# Reading a minibinder's interface with FlgG

A phenylalanine juts from a helix of FlgG, the flagellar basal-body rod protein of Anaerotignum. Aliphatic side chains lie around it, with glutamines and a few charged residues farther along the site. Facing this surface is a helical minibinder of 64 residues.

Target sequence: MEMSFYNGKVGAAAQQTKLDVVANNIANVNTAGYKTKNQSFSDLMYNNMAGKDGLESKVKVGSGAKADRTSISFEKGSTNLSSSDLDFTIEGRGFFALQNPQTKKYCYTTNGSFVLSQKEDGFYLTSKEGYFVIGESGNPIKIKTDDGNLTEEETDKDGNPLDGETVSVKDAKPAVFDFPRTEGMLSIGDTNFVPVEKNGKPFLVEARVTSGSFEGSNVDISKEFVKVIEAQRAYQYSLRVVQTTDEIQNLVNNLR

Starting binder: SIADIQIKHLKKLIALMKDPEMKKILEKAVERLKREKGKLSDYEVLEIPSAATEAAGEIYKKKQ

Co-folded model of the target and the binder:
């Protein structure tokens, strides 16, 4: 009873955390550029037990996270045609760069579904969170508009050249970055990522970026179901009665 | 209780499902856990959600 109580509490917490990860993946199956997050039930069990023993893993600020078992699958999703010229797809590997307008800090995203955000000096291409999309010049992309509508004009109403950071939608070229290693990048929000020291420095890549399309999520609902089943079976195993997949199967066969 | 925890987990999965047949199987598991609460061993309480989740997964594969 007492041993079952302890393992049951830790197993329930691990199962809850695993379901939260799976729930987030499934909820984002239709989110542009979403990348599936993974963490095994056994890793969650181990981490929960270690944290409970008062071993505070010091998360090194600036040197990266110590959550070694969390992974993000950066496999490409499908390419979907879009009616929006503000949707972009990277051909091949890479990330768009975003800049927080308040902190000036950068993050990286696989979600190329951008919007226009009005600022004091015009309209900028931004993520849904309002982060500036960075162009190949290293500057936020500013989009030409006429009364809030997209335009292809290259001069203002007086015939003067537009400022050099202002472009038409068809000329917008979001910069594409890559990393020496993507394993262990930290996720912020659903589709945004921040590198840690292990990932190396971001480097600009020459990638084809297509407007008028977006990358779909790489979520596979069938695989998410397998993850839930594995977590449920691992929880049964953690009760000390079931030690292997074969033992779990034997338990199933002998119910009732 | 373990049964209450499993009901909570199943309800989370149900909220994510769009397919009525998949939702119905998971809902049946919730109703069985509620109806038989206190009459099930810890192993039966954990097996009911696993069987229902597996059945829902098979429905999903069949409809691909």
């Amino acid at each position: 009873m007492e041993m079952s109580f302890y393992n049951g509490k830790v197993g329930a917490a691990a199962q809850q955390t695993k379901l939260d990860v799976v729930a987030n993946n499934i909820a984002n199956v239709n989110t542009a550029g979403y990348k599936t997050k993974n963490q095994s039930f056994s890793d969650l069990m181990y981490n929960n037990m270690a944290g409970k023993d008062g071993l505070e893993s010091k998360v090194k600020v600036g040197s990266g996270a110590k959550a070694d078992r969390t992974s993000i699958s950066f496999e490409k999703g499908s390419t979907n045609l879009s009616s929006s010229d503000l949707d972009f797809t990277i051909e091949g590997r890479g990330f768009f760069a975003l800049q927080n307008p308040q902190t000036k800090k950068y993050c990286y995203t696989t979600n190329g579904s951008f919007v226009l955000s009005q600022k004091e000096d015009g309209f900028y291409l931004t993520s849904k969170e309002g982060y500036f999309v960075i162009g190949e010049s290293g500057n936020p992309i500013k989009i030409k508009t006429d009364d809030g509508n997209l335009t292809e004009e290259e001069t203002d109403k007086d015939g003067n050249p537009l400022d050099g950071e202002t472009v038409s939608v068809k000329d917008a070229k979001p910069a594409v970055f890559d990393f020496p290693r993507t394993e262990g990048m930290l996720s912020i929000g659903d589709t945004n990522f921040v590198p840690v020291e292990k990932n190396g420095k971001p480097f600009l890549v020459e990638a084809r970026v297509t407007s008028g399309s977006f990358e779909g999520s790489n979520v596979d609902i069938s695989k998410e179901f397998v993850k839930v089943i594995e977590a449920q079976r691992a929880y049964q195993y953690s009760l000390r009665v079931v030690q292997t997949t074969d033992e779990i199967q034997n338990l199933v066969n002998n119910l009732r | 209780s373990i049964a209450d925890i499993q009901i909570k987990h199943l309800k989370k999965l149900i909220a994510l499902m769009k397919d009525p047949e998949m939702k119905k199987i998971l809902e049946k598991a919730v109703e069985r856990l509620k109806r038989e609460k206190g009459k099930l061993s810890d192993y039966e309480v954990l097996e009911i959600p696993s069987a229902a989740t597996e059945a829902a997964g098979e429905i999903y594969k069949k409809k691909q």

All structures and binding effects here are predictions, not measurements, and may be mistaken.

At the start, the binder's first helix lies along the target stretch from Gln15 to Ile26. Its third helix follows the target from Ile221 to Leu239, passing that phenylalanine, Phe225. Each mutant is compared with the parent sequence, meaning the best design so far. Residues belong to the binder unless assigned to the target.

## 1. Met22Gln/Glu47Gln/Thr53Phe

When Met22Gln/Glu47Gln/Thr53Phe is introduced into the parent sequence, predicted binding weakens. Originally, Met22 rests against target Phe225 and Glu47 hydrogen-bonds to target Gln236. Thr53 uses both sides of its chemistry, touching target Val228 and Ile229 while hydrogen-bonding to target Gln232. Phenylalanine cannot supply that bond, but the mutant cannot be placed reliably, so the cause stays open.

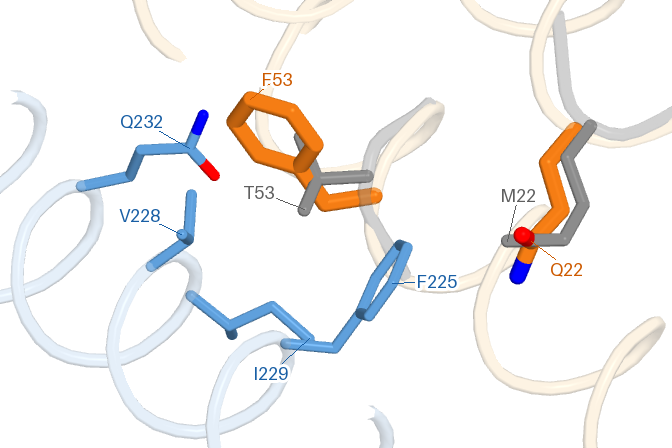
Thr53Phe and Met22Gln are overlaid on the earlier pose near target Phe225, Val228, Ile229 and Gln232, with old side chains gray, new ones orange and target residues blue. Here and below, any dashes link polar atoms that lie close in one sampled model; the text goes by what most predictions agree on, which may be fewer bonds.

## 2. Ile2Phe/Gln6Ile

If the binder undergoes Ile2Phe/Gln6Ile, its complex is expected to form less readily. Both original residues graze target Tyr235, and Gln6 also brushes target Gln15. Such light contacts do not explain the loss, and the mutant's position is uncertain.

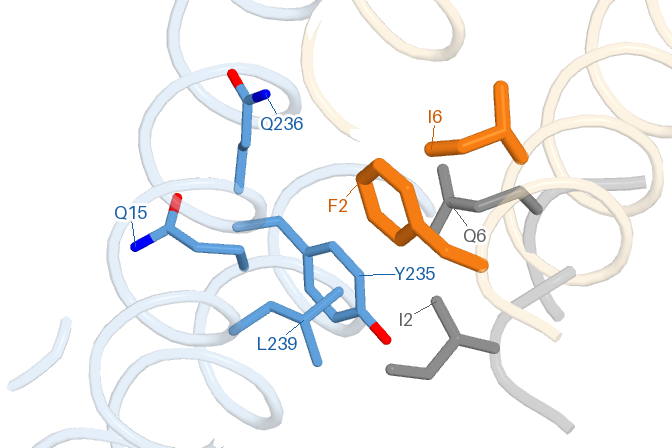
Ile2Phe and Gln6Ile appear with target Gln15, Tyr235, Gln236 and Leu239.

## 3. Lys12Asn/Tyr43Lys/Glu47Gln

Against the target, Lys12Asn/Tyr43Lys/Glu47Gln makes for a worse predicted binder. Lys12, in the first helix, forms a salt bridge with target Asp20, which a short, neutral asparagine cannot reproduce. Glu47's bond to target Gln236 is also at stake, whereas Tyr43 has no consistent partner here. Losing the charge pair is a plausible cause, though no dependable arrangement emerges to confirm it.

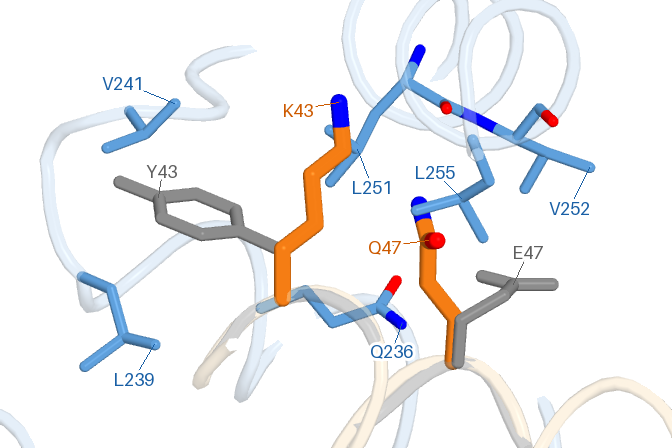
Glu47Gln and Tyr43Lys are overlaid on the earlier pose near target Gln236, Leu239, Val241 and Leu251.

## 4. Ile2Met/His9Asn/Met22Ile

Following Ile2Met/His9Asn/Met22Ile, computed binding is greatly enhanced. In the first helix, Asn9 keeps histidine's contact with target Leu19 but gives up its hydrogen bonds to target Gln15 and Gln16, and Ile5 now meets the latter. Met2 only skims target Tyr235, as isoleucine does, while Ile22 in the second helix lets go of target Phe225.

These changes, mostly losses, do not account for so large a gain. All three mutations enter the parent sequence.

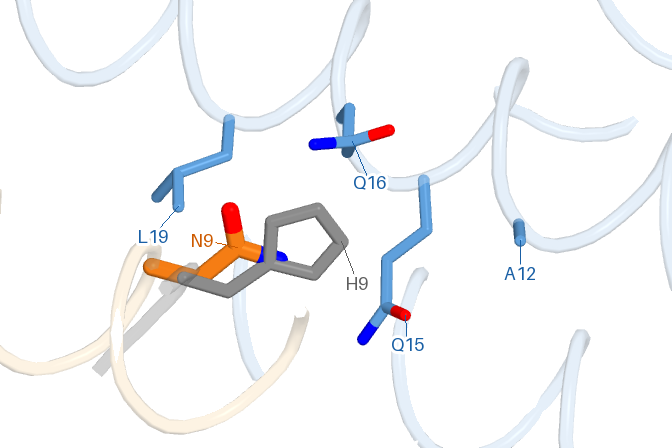
His9Asn appears with target Ala12, Gln15, Gln16 and Leu19.

## 5. Gln6Asn/Leu16Phe/Gly57Phe

Introducing Gln6Asn/Leu16Phe/Gly57Phe sharply weakens predicted binding. In the current parent sequence, Gln6 hydrogen-bonds to target Gln15, and the shorter asparagine loses that bond. Leu16 nestles against target Ala23, Ile26 and Ala27, but Phe16 retains only target Ala23, suggesting that a flat ring fits this patch poorly. Phe57 gains contact with target Ser222, Phe225, Val226 and Ile229 without rescuing the combination.

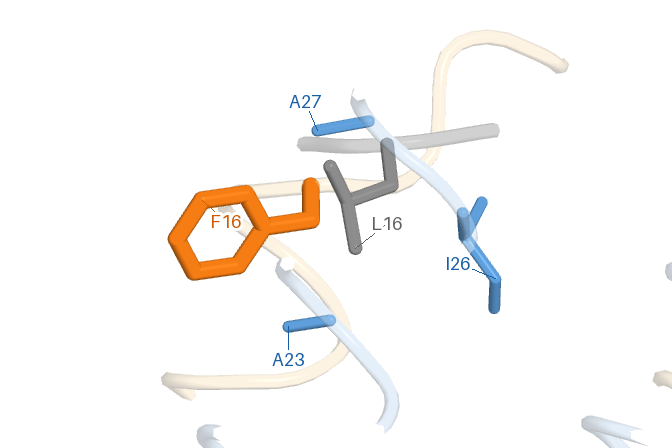
Leu16Phe appears with target Ala23, Ile26 and Ala27.

## 6. Lys12Asn/Met17Val/Tyr43Leu

With Lys12Asn/Met17Val/Tyr43Leu, the complex is expected to form far less readily. The charge facing target Asp20 disappears again. Met17 reaches from a loop to both target Ile26 and Phe225, a span that valine may be too short to cover. Tyr43 by now hydrogen-bonds to target Arg240, which a leucine side chain cannot do. Any of these could matter, as the mutant's placement is unresolved.

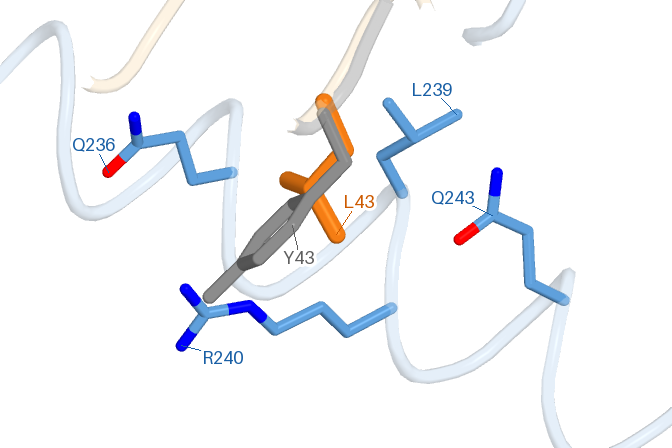
Tyr43Leu appears with target Gln236, Leu239, Arg240 and Gln243.

## 7. Asp42Glu/Gly57Tyr/Lys61Tyr

Asp42Glu/Gly57Tyr/Lys61Tyr makes for a better binder in the prediction. All three sit in the third helix. Asp42 merely grazes target Leu239, whereas glutamate, one methylene longer, hydrogen-bonds to target Gln243. Tyr57 covers target Ser222, Phe225, Val226 and Ile229, and Tyr61 finds no lasting partner.

Phe57 covers the same patch in mutant 5, which fares much worse, so filling that space is no guarantee. The three mutations are carried forward together.

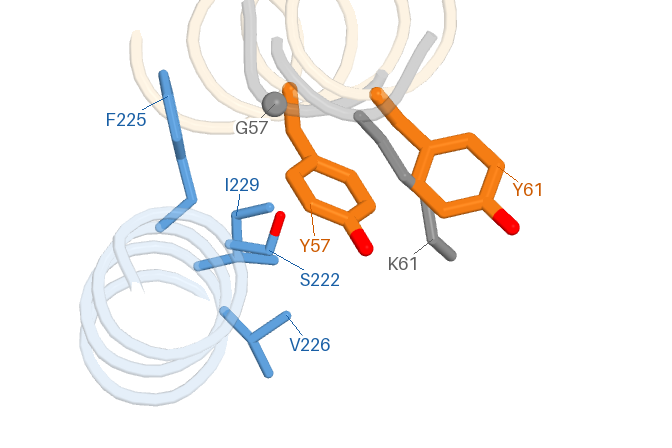
Gly57Tyr and Lys61Tyr appear with target Ser222, Phe225, Val226 and Ile229.

## 8. Met2Val/Leu46Val/Ser50Gln

After Met2Val/Leu46Val/Ser50Gln, modelled binding is reduced. The valines keep their predecessors' partners: target Tyr235 for position 2, and target Tyr235, Gln236 and Leu239 for position 46. Gln50 leans on target Gln232, abandoning serine's hydrogen bond to target Gln236, and Glu47 loses a salt bridge with target Arg233. The cost may lie in these polar losses or in valine's poor suitability for helices.

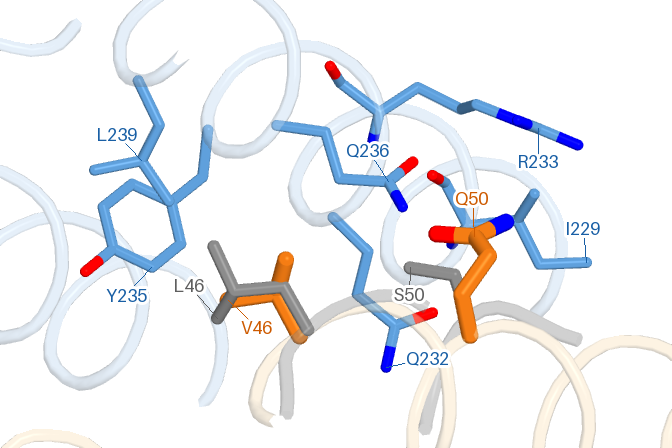
Leu46Val and Ser50Gln appear with target Gln232, Arg233, Tyr235, Gln236 and Leu239.

## 9. Gln6Met/Glu42Asp/Thr53Phe

When the parent sequence receives Gln6Met/Glu42Asp/Thr53Phe, predicted binding is much weaker. Each mutation removes a hydrogen bond: Gln6 to target Gln15, Glu42 to target Gln243, and Thr53 to target Gln232. Phe53 still touches the same neighbours as threonine, and Asn9 gains a bond to target Gln16, but apparently neither compensates.

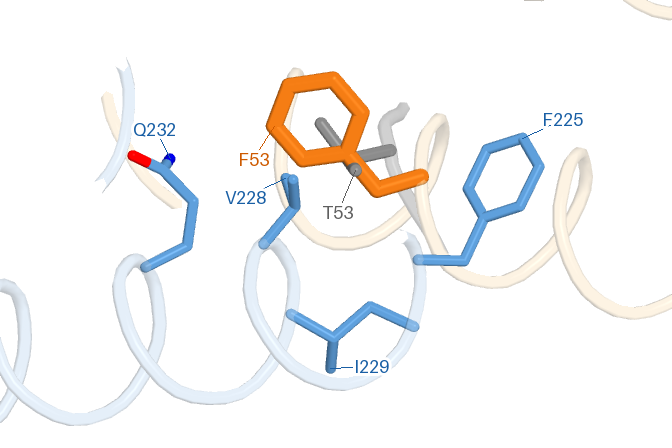
Thr53Phe appears with target Phe225, Val228, Ile229 and Gln232.

## 10. Asn9Ser/Leu46Gly/Ala56Leu

If the binder takes on Asn9Ser/Leu46Gly/Ala56Leu, the complex is predicted to form much less readily. Glycine removes the side chain lying against target Tyr235, Gln236 and Leu239, and it tends to loosen helices. Ser9 offers less surface to target Leu19, while Leu56 might crowd target Phe225 where alanine fits. Without a trustworthy structure, these remain inferences.

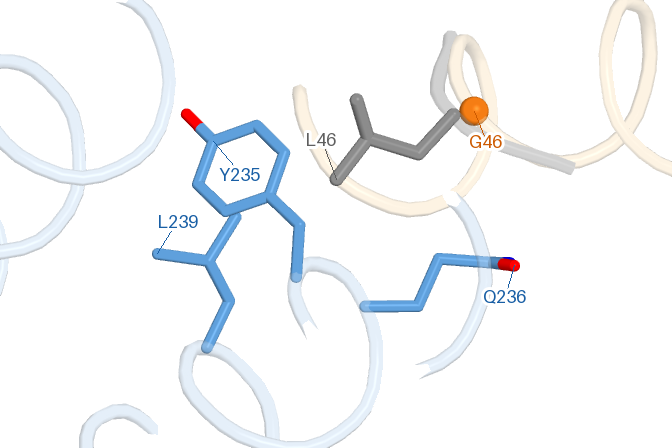
Leu46Gly is overlaid on the earlier pose near target Tyr235, Gln236 and Leu239.

## 11. Pro49Ala/Tyr57Gly

Against FlgG, Pro49Ala/Tyr57Gly makes for a better predicted binder. Ala49, like proline, only brushes target Gln232, and Gly57 gives up tyrosine's broad contact for a faint touch on target Phe225. The binder shifts, however, and new hydrogen bonds join Gln6 to target Gln232, Asn9 to the backbone of target Gln15, and Glu42 to target Tyr235. Glu47's bridge to target Arg233 and Ser50's bond to target Gln236 are lost.

Removing a proline may let the third helix settle more comfortably, though neither mutation is tested alone. Both pass into the parent sequence.

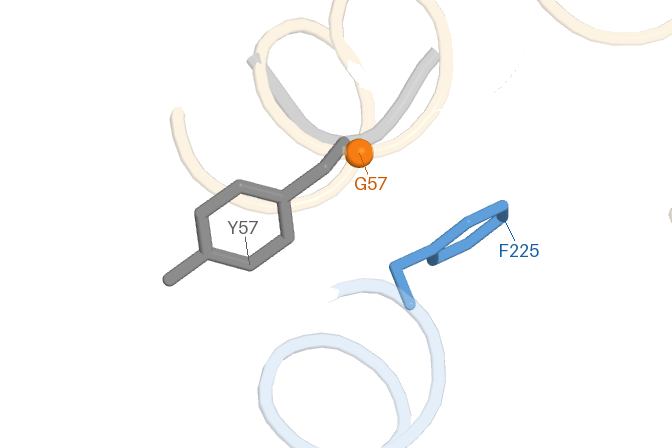
Tyr57Gly appears near target Phe225, with the old binder superimposed on the new pose.

## 12. Met17Val/Tyr43Lys/Ser50Met

Following Met17Val/Tyr43Lys/Ser50Met, computed binding falls steeply. In the shifted parent sequence, Tyr43 lies against target Gln236, Val241 and Gln243, and a flexible, charged lysine is probably a poor substitute for its ring. Met17's reach to target Ile26 and Phe225 is again at risk, and Met50 adds bulk beside target Gln232. No clear binding mode emerges to distinguish these explanations.

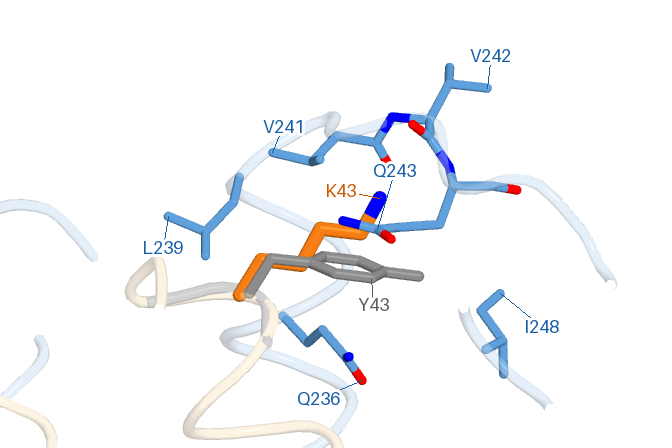
Tyr43Lys is overlaid on the earlier pose near target Gln236, Val241, Gln243 and Ile248.

## 13. Glu31Lys/Glu47Gln/Thr53Phe

When Glu31Lys/Glu47Gln/Thr53Phe is introduced, predicted binding is greatly weakened. Position 31 has no regular target partner either way. Gln47 loses glutamate's hydrogen bond to target Gln236 and its contact with target Ile248. Phe53 adds contact with target Phe225, yet Gln6 loses its bond to target Gln15 and Met17 parts from target Ile26. The larger ring may be wedging the surfaces apart.

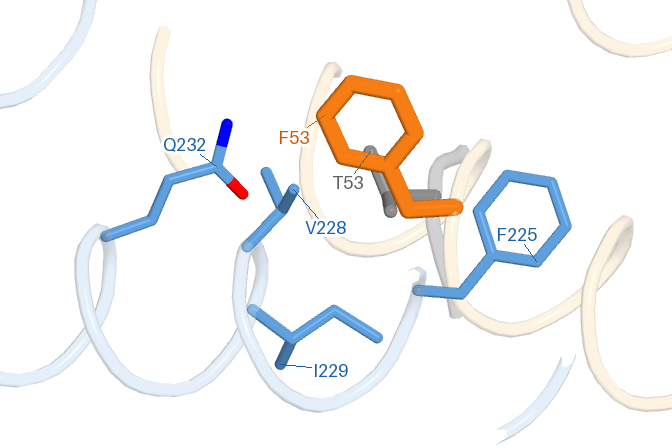
Thr53Phe is drawn among target Phe225, Val228, Ile229 and Gln232.

## 14. Lys12Asn/Ala29Tyr

If the binder undergoes Lys12Asn/Ala29Tyr, its complex is expected to form far less readily. Lys12 lies along target Leu19 and pairs with target Asp20, while Ala29 in the second helix just reaches target Leu255. Like the earlier mutants carrying Asn12, this one cannot be positioned with confidence. That pattern points to the salt bridge, although tyrosine's bulk could contribute.

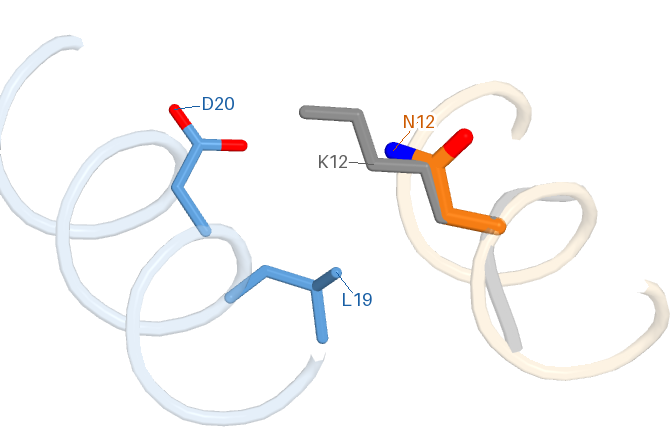
Lys12Asn is overlaid on the earlier pose near target Leu19 and Asp20.

## 15. Gln6Leu/Glu44Thr

Gln6Leu/Glu44Thr makes for a far worse predicted binder. Leucine is close to glutamine in size but lacks the amide that bonds to target Gln15 and Gln232. Thr44 loses glutamate's contact with target Leu251, and Glu42's bond to target Tyr235 also goes. A new backbone hydrogen bond from Ser50 to target Gln232 seems too little in return.

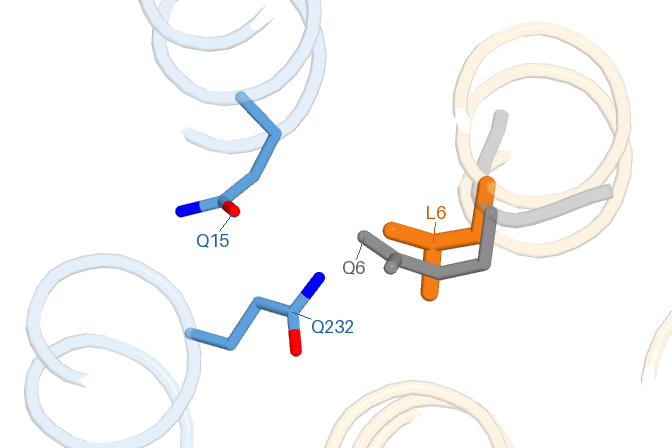
Gln6Leu appears with target Gln15 and Gln232.

## What FlgG wants from a binder

The best design overall is mutant 11, predicted to bind far better than the start, with a confidently modelled interface. It carries Ile2Met/His9Asn/Met22Ile/Asp42Glu/Pro49Ala/Lys61Tyr.

Final binder: SMADIQIKNLKKLIALMKDPEIKKILEKAVERLKREKGKLSEYEVLEIASAATEAAGEIYYKKQ

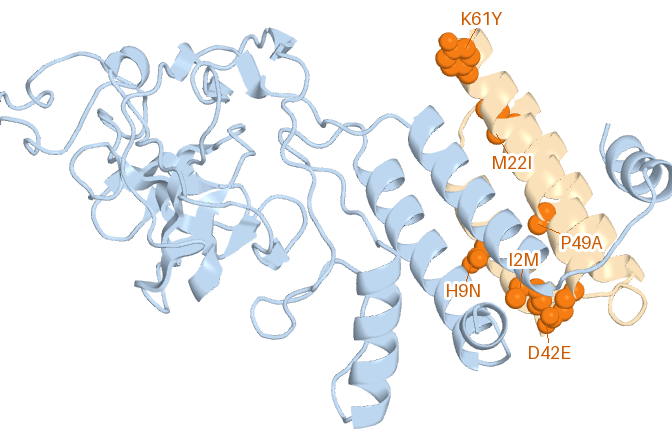
The final complex shows the target in pale blue and the binder in pale orange, with side chains that differ from the start as orange spheres.

Because the mutations come in groups, preferences at single positions are inferred. Along the first helix, the predictions favor a long amide at position 6 for target Gln15 and Gln232, and a positive charge at 12 for target Asp20. Asparagine at 9 suits the space by target Gln15 and Leu19. Leucine at 16 and a flexible methionine in the loop at 17 cover the nonpolar surface from target Ala23 across to Phe225.

Along the third helix, they favor glutamates at 42 and 47 for hydrogen bonds to target Tyr235 and Gln236, with an aromatic ring at 43 and leucine at 46. Small residues at 49, 50, 53 and 56 face the target helix from Phe225 to Gln232, and Glu54 pairs with target Arg233.

The predictions argue against removing the charge at 12, replacing the glutamine at 6, shortening 17 or 46, or placing phenylalanine at 16 or 53. A large ring at 57 is dispensable. This site appears to reward matched polar partners and a close fit more than added hydrophobic bulk.